The site considered here, on a bacterial nuclear transport factor 2 family protein, poses a problem of mixed chemistry. Aromatic and aliphatic side chains from its helices and strands lie among lysines, arginines and glutamates, so a binder must cover nonpolar surface without burying charges that lack a partner.

Target sequence: MDPSNQGVKPKLDGLITEFFRAVSFETGGVPPYETIRDLFIERALLIKNVGTTPEISSVDEFIRPREALVRSGTLARFHEAEVSESTLIFGNVAHRFSAYTKSGTSSGIAFEARGMITTQFINTPAGWKMSAMA

Starting nanobody (VHH): QVQLQESGGGLVQAGGSLRLSCAKSGREGKVFAMGWFRQAPGKEREFVAAIPMESKGTNYADSVKGRFTILRDKGMNTAYLQMNSLEPEDTAVYYCAALIFLSGDYVPPIFWGQGTQVTVSS

The predicted pose of the binder on its target:
């Protein structure tokens, strides 16, 4: 277990970079959604709270609708990337607040959007992992 | 209730011009992009042009570049397709399309208009 913060920030950066890479793909490609599971603890929560009622998902419940969009051809290209972040590390837990962009092609029409995401991390015997993302 | 209202189709001689318009009705939902597709008899529906509502980056099918221009009116959630130098092969039903985010969607879904006939006679 790493007792200092010196090497922790790059590990958290790596988790986030890999998450955005795993959901991104070019036309004709297949996004490697299965690699997302290794970034999270088993009981992790992915939360979308942009309407009146929060939508709380497991990792598999997050992945499945996205696989369906890709498989149907509805989502033909997708890129998400972090633009800026603020990360706080306290021992074996961490918080990250990120601004991100997303772009892609939905049903043949290109789109762009921006958003904010918060991420919780915990250090486990298998290393740092995400425990929640909202 | 979200609906797309199209107008401007009709019959025109080759070399002529038409302007299509499409407006989103209702106040719910944020329009990310608007555009047109067309479908000629016996063919698959094909992309014509699209314009994002908040950014730059109009996009055109190769077959219409230089002849068609897509424009928007951000305040009215309206897009226009100016079609110049029309050719008989442009004959098709033209469908307005829009990417509209209502809530909770990962990507904005597509909505379709009823279609308007454009006929270009020789």
């Amino acid at each position: 277990m790493d007792p200092s913060n010196q090497g922790v920030k790059p590990k958290l950066d790596g988790l986030i970079t890999e998450f955005f890479r795993a959901v991104s793909f070019e036309t004709g490609g297949v996004p490697p959604y299965e690699t997302i599971r290794d970034l999270f603890i088993e009981r992790a929560l992915l939360i979308k709270n942009v309407g009146t009622t929060p939508e709380i998902s497991s990792v598999d419940e997050f992945i499945r609708p996205r696989e369906a969009l890709v498989r149907s051809g509805t989502l033909a290209r997708f890129h998400e990337a972090e633009v800026s972040e603020s990360t706080l590390i306290f021992g074996n837990v961490a918080h990250r607040f990120s601004a991100y962009t997303k772009s892609g092609t939905s049903s043949g029409i290109a789109f762009e959007a921006r958003g904010m995401i918060t991420t919780q991390f915990i250090n486990t015997p298998a290393g740092w992992k995400m425990s929640a993302m909202a | 209730q979200v609906q797309l209202q199209e107008s401007g189709g009709g019959l025109v001689q080759a070399g002529g011009s038409l302007r299509l318009s499409c407006a989103k009705s209702g106040r719910e939902g944020k329009v990310f992009a608007m555009g047109w597709f067309r479908q000629a008899p016996g063919k698959e529906r094909e992309f014509v042009a699209a314009i994002p509502m908040e950014s730059k980056g109009t996009n055109y099918a190769d077959s219409v570049k230089g002849r068609f221009t897509i424009l928007r009116d951000k305040g009215m959630n309206t897009a226009y397709l100016q079609m110049n130098s029309l050719e008989p092969e442009d004959t098709a039903v033209y469908y307005c399309a829009a990417l509209i985010f209502l809530s909770g969607d990962y990507v904005p879904p597509i909505f379709w208009g009823q279609g308007t006939q454009v006929t270009v006679s020789s």

Residues are numbered sequentially along each chain, not by an antibody scheme. Every structure and outcome below is computed, and no binding has been measured.

In the starting model, CDR3 supplies most of the interface. Its L99, V107, P108 and I110 gather around target L75, F78 and the segment from S106 to F111, while its Y106 lies against target R66 and F78. Binder F32 in CDR1 touches target A113, and framework F37 meets target I109. Each trial mutates the best design so far, called the template, and is compared with it.

## Trial 1: P108L

P108L, in CDR3, is computed to be unfavorable. In the template, the proline rests against target F111, and its backbone hydrogen-bonds to target S106. The leucine variant yields no reliable binding mode, so its contacts cannot be read. Leucine is amply hydrophobic but lacks the ring that restrains the backbone, which suggests that proline helps to shape the loop. The starting design remains the template.

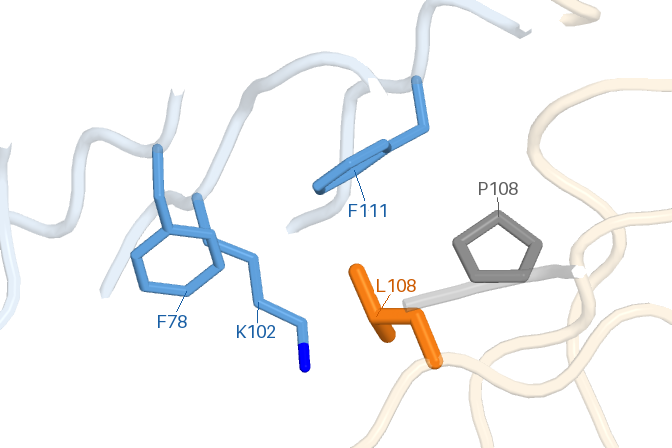
P108L near target F78, K102 and F111, with the old side chain in gray, the new one in orange and target residues in blue. Throughout, dashed lines are the polar contacts of just the one model drawn; the text counts only contacts that most of the models share.

## Trial 2: F101D

The CDR3 mutation F101D is predicted to be advantageous and is carried forward. Neither phenylalanine nor aspartate keeps a consistent contact with the target, and the differences appear elsewhere in the loop. Binder D105 gains a salt bridge to target K48 and a backbone hydrogen bond to target K102. The backbone bond to K48 passes from binder G104 to S103, and binder I110 leaves target I109. The benefit therefore seems indirect, perhaps arising from a resettling of CDR3.

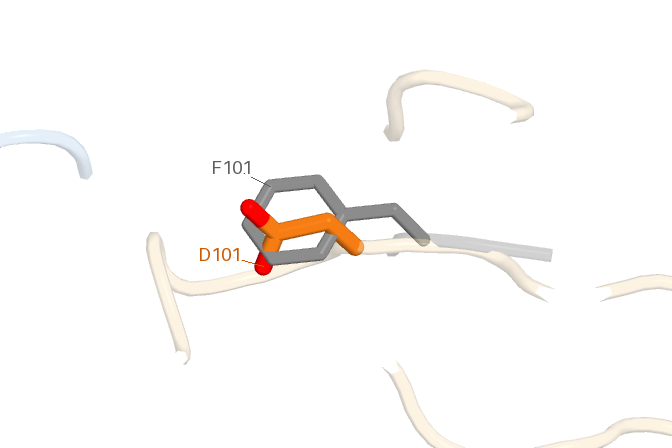
F101D, with no target residue close enough to be drawn.

## Trial 3: P52I

P52I, in CDR2, is computed to be favorable and joins the template. The proline makes no persistent contact, whereas isoleucine lies against target A110 and E112. A branched aliphatic side chain suits this strand, since it can cover both the alanine methyl group and the nonpolar stem of the glutamate. That packing apparently outweighs the loss of the backbone hydrogen bond between binder S103 and target K48.

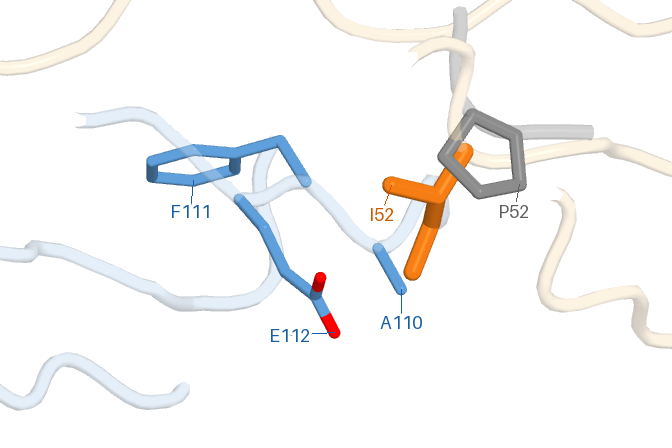
P52I beside target A110, F111 and E112.

## Trial 4: D105M

For D105M, in CDR3, the predicted effect is severely damaging. The aspartate forms a salt bridge with target K48 and a backbone hydrogen bond with target K102, and the methionine variant cannot be placed on the target with confidence. Methionine offers no charge to the lysine, so a plausible reading is that this template depends on the ion pair. The mutation is set aside.

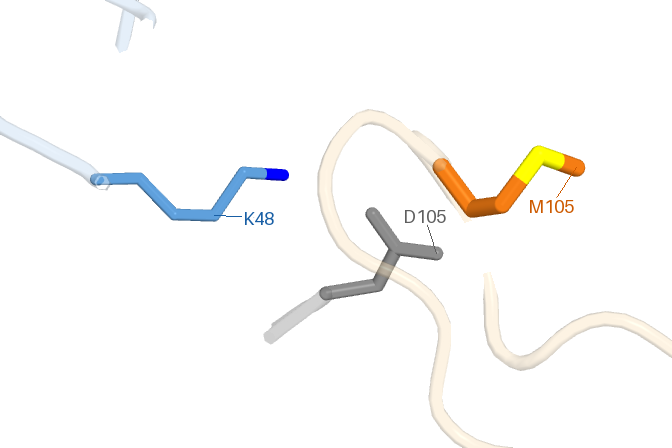
D105M near target K48, with the variant laid onto the earlier design's pose.

## Trial 5: E54L, G104K and D105M

Together, E54L in CDR2 and G104K and D105M in CDR3 are predicted to be advantageous, and all three enter the template. Binder position 54 trades a salt bridge with target R114 for leucine packing against A113 and R114. Binder G104 only grazes target K48 and V50, and the lysine replacing it is similarly marginal at target E55. Binder M105 gives up both interactions of the aspartate but hydrogen-bonds to K48 through its backbone.

Notably, binder D101 now forms the salt bridge to K48. This may explain why D105M is accommodated here but not alone: the lysine still has an acidic partner. Binder F32 also gains contact with target K102, and binder I52 with target F111. In exchange, binder Y106 loses target F78 and its bond to K102, and binder V107 loses F111. The gain cannot be assigned to any single mutation.

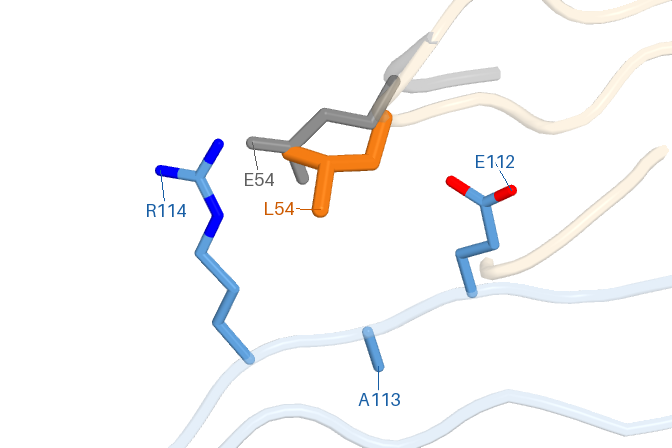
E54L beside target E112, A113 and R114.

## Trial 6: S103D, Y106F and P108L

The CDR3 combination of S103D, Y106F and P108L is computed to be strongly unfavorable and is not retained. In the template, binder S103 lightly brushes target K48 and its neighbors, including E55. Binder Y106 lies against target K48 and F62, and P108 keeps its contacts with target S106 and F111. No dependable complex emerges for the variant. An added acid near E55, a missing tyrosine hydroxyl and a loosened backbone could each contribute, but this trial does not separate them.

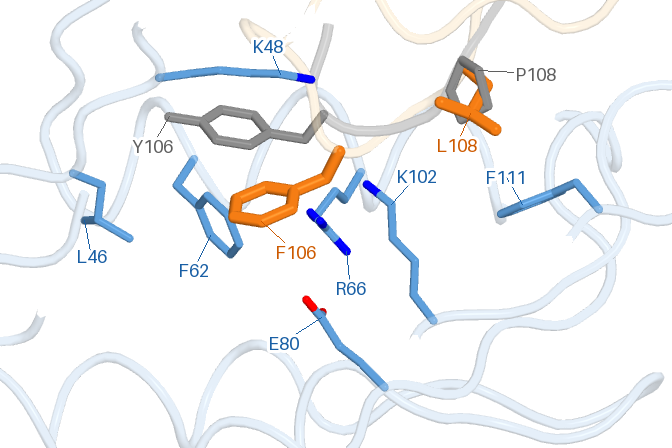
Y106F and P108L laid onto the earlier design's pose, among target L46, K48, F62, R66, E80, K102 and F111.

## Trial 7: P108L

On the current template, P108L alone is predicted to be highly damaging, and it is rejected. The proline's packing on target F111 and backbone bond to target S106 again give way to an uncertain placement. This mutation could thus account for trial 6 by itself, leaving S103D and Y106F unjudged. Its cost in two different templates supports a structural role for the proline.

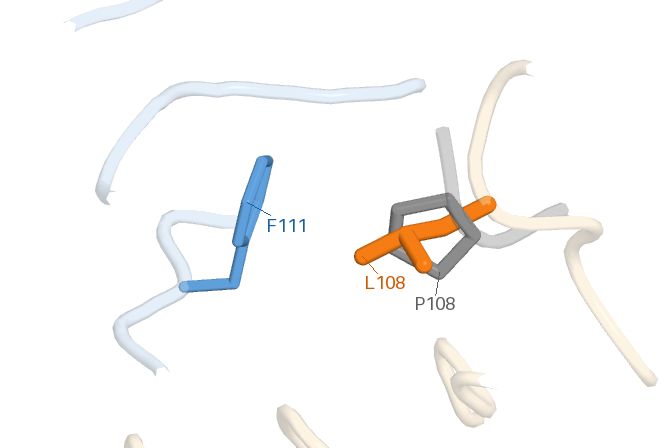
P108L beside target F111, with the variant laid onto the earlier design's pose.

## Trial 8: G29Y, L102T and Y106W

G29Y in CDR1, combined with L102T and Y106W in CDR3, is computed to be favorable, and this variant becomes the template. Where glycine makes no lasting contact, binder Y29 covers the target loop at V50 and G51. Binder T102 loses the leucine's backbone hydrogen bond to target K48 and only skims K48 and E55.

Binder W106 keeps the tyrosine's contacts with target K48 and F62, extends to L46, I117 and M133, and restores the backbone bond to target K102. The larger indole ring appears well matched to this hydrophobic cluster. Next to it, binder M105 releases K48, packs against target P65 and forms a backbone bond with target R66. Both new aromatic rings are plausible contributors, although neither is tested alone.

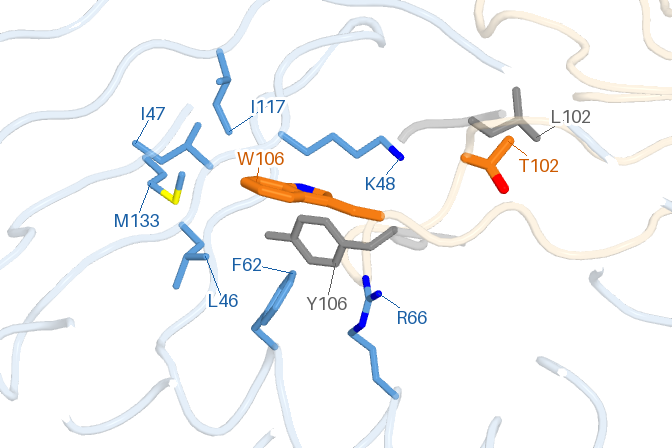
Y106W and L102T among target L46, I47, K48, F62, R66, I117 and M133.

## Trial 9: I52V, L54D and S55I

Mutating CDR2 with I52V, L54D and S55I is predicted to be very damaging, so the template stands. Binder I52 and L54 together cover the target strand from A110 to R114, and binder S55 hydrogen-bonds to target E112. The variant has no well-defined position on the target. Valine offers less nonpolar surface, aspartate brings charge to a packing site, and isoleucine lacks the serine hydroxyl. Any of these could weaken the predicted hold on the strand.

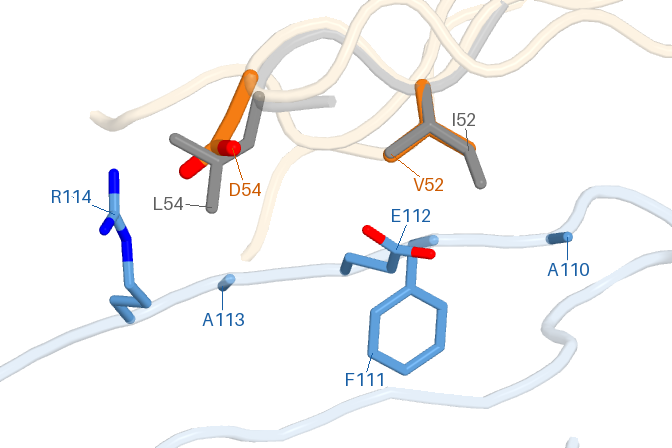
I52V and L54D laid onto the earlier design's pose, along target A110, F111, E112, A113 and R114.

## Trial 10: D101E

Although it preserves charge, D101E in CDR3 is computed to be markedly unfavorable and is discarded. The aspartate pairs with target K48, whereas the glutamate variant gives no trustworthy complex. One extra methylene may misplace the carboxylate or disturb the loop, implying that side-chain length matters here in addition to charge.

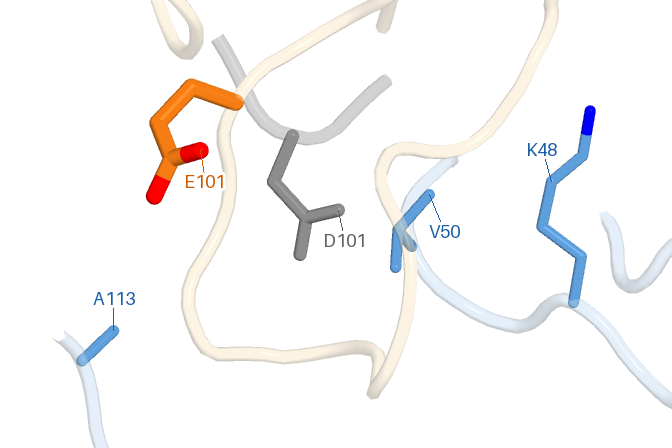
D101E near target K48, V50 and A113.

## Trial 11: Y29F, I52L and S55T

Y29F in CDR1, with I52L and S55T in CDR2, is computed to be unfavorable. Each replacement keeps its predecessor's contacts: binder F29 with target V50 and G51, binder L52 with target A110 through E112, and binder T55 with E112 by a hydrogen bond. The only loss is the packing of binder E28 against target T52. The contacts do little to explain the decline, and the template is unchanged.

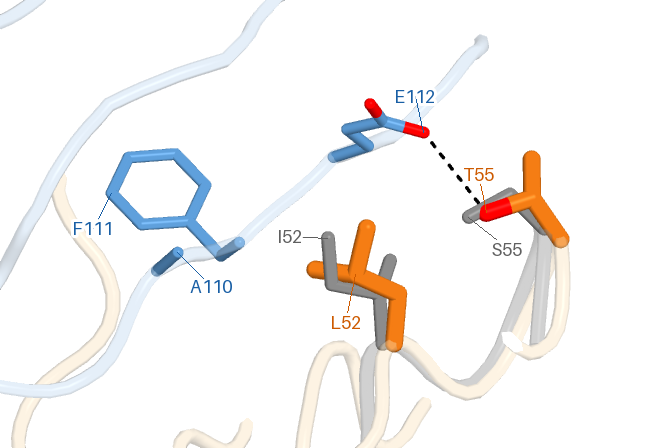
I52L and S55T beside target A110, F111 and E112.

## Trial 12: Y29W

Y29W, in CDR1, is predicted to be tolerated, with essentially no change. Tryptophan covers target V50 and G51 just as tyrosine does and finds no additional partner. This loop seems to accept either ring without rewarding extra size, and the template keeps tyrosine.

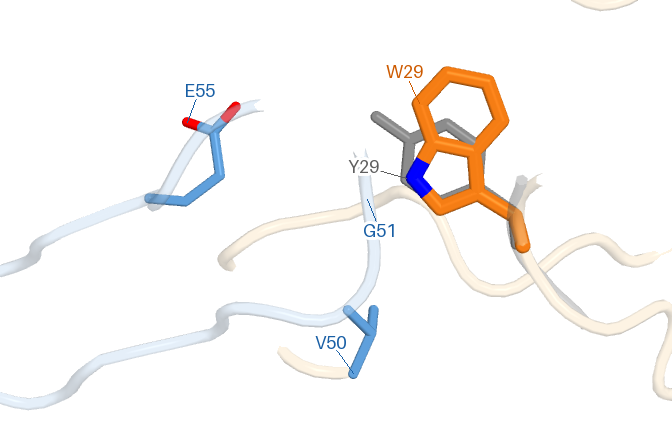
Y29W near target V50, G51 and E55.

## Trial 13: F32L, S55T and V107G

The set of F32L in CDR1, S55T in CDR2 and V107G in CDR3 is predicted to be severely damaging and is not adopted. The nanobody takes up a different pose. Binder F32 spans target K102, F111 and A113, whereas leucine meets I109 and F111. Binder T55 lacks the serine's bond to target E112. Binder G107 abandons the valine's packing against target R66, L69 and L75, making a backbone hydrogen bond to target E80 instead.

Threonine keeps the E112 bond in trial 11, so its loss here may follow from the shift. Reduced nonpolar bulk at binder positions 32 and 107 is a plausible cause, but neither mutation is isolated.

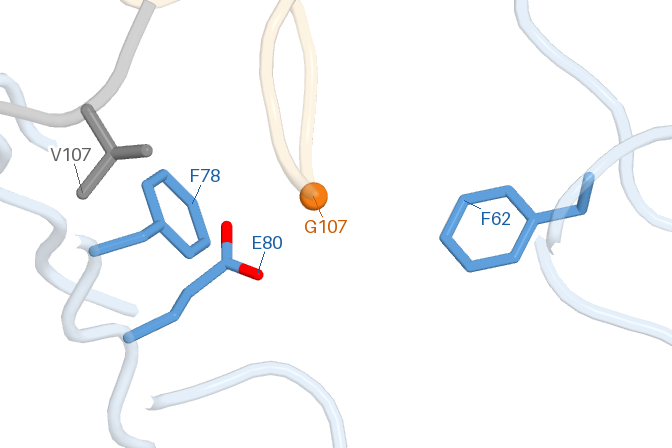
V107G near target F62, F78 and E80, with the old binder laid onto the new pose.

## Trial 14: L99N

L99N, in CDR3, is computed to be strongly unfavorable and is rejected. Leucine nestles against target S106, I109 and F111, while asparagine replaces this packing with a hydrogen bond to the backbone of target A110. Binder I110 regains target I109, but binder I52 loses F111, and binder L54 loses A113 and R114. The polar bond seems a poor substitute for a hydrophobic contact that may also hold CDR2 against the strand.

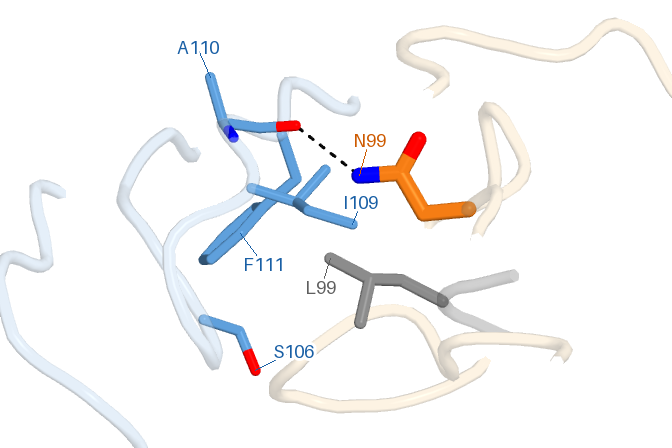
L99N among target S106, I109, A110 and F111.

## Trial 15: D101Y

D101Y, in CDR3, is predicted to be highly damaging, leaving the template as it is. Tyrosine cannot form the aspartate's salt bridge with target K48, and no convincing binding mode is found. Aspartate thus fares better than phenylalanine, glutamate and tyrosine in their respective comparisons, consistent with a preference for a short acidic side chain.

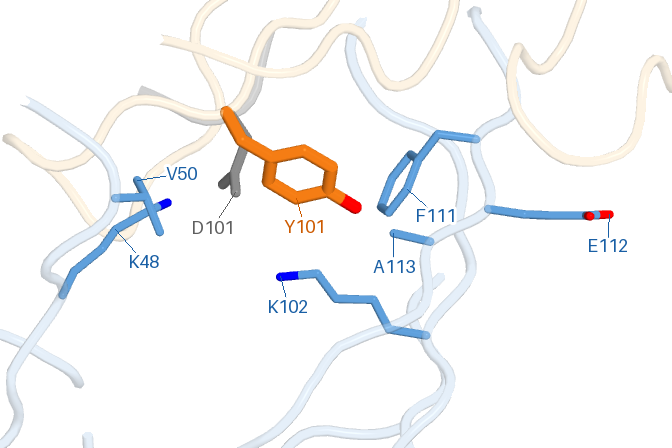
D101Y laid onto the earlier design's pose, near target K48, V50, K102, F111, E112 and A113.

## The final design and what the target favors

The best design overall is that of trial 8, which carries G29Y, P52I, E54L, F101D, L102T, G104K, D105M and Y106W. It is computed to be far more favorable than the start, and its interface is predicted with confidence.

Final sequence: QVQLQESGGGLVQAGGSLRLSCAKSGREYKVFAMGWFRQAPGKEREFVAAIIMLSKGTNYADSVKGRFTILRDKGMNTAYLQMNSLEPEDTAVYYCAALIDTSKMWVPPIFWGQGTQVTVSS

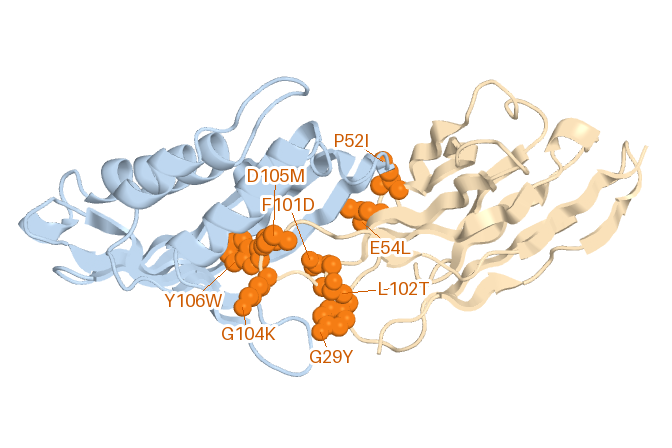
The final complex, with the target in pale blue, the binder in pale orange and side chains that differ from the start as orange spheres.

The predictions favor broad nonpolar coverage of the target segment from I109 to R114, supplied by binder F32, F37, I52, L54 and L99, with binder S55 offering a hydroxyl to target E112. They also favor proline at binder position 108, against target F111, and a short acid at binder position 101, paired with target K48. Tryptophan at binder position 106 fits the cluster of target L46, F62, I117 and M133, binder M105 and V107 cover the helix around target R66, and tyrosine or tryptophan at binder position 29 covers target V50 and G51. Support for many of these residues comes from contacts and combined mutations only.

The clearest things to avoid are exchanging binder P108 for leucine, making binder position 99 polar, lengthening or removing the acid at binder position 101, and taking away the acidic partner of target K48 without providing another.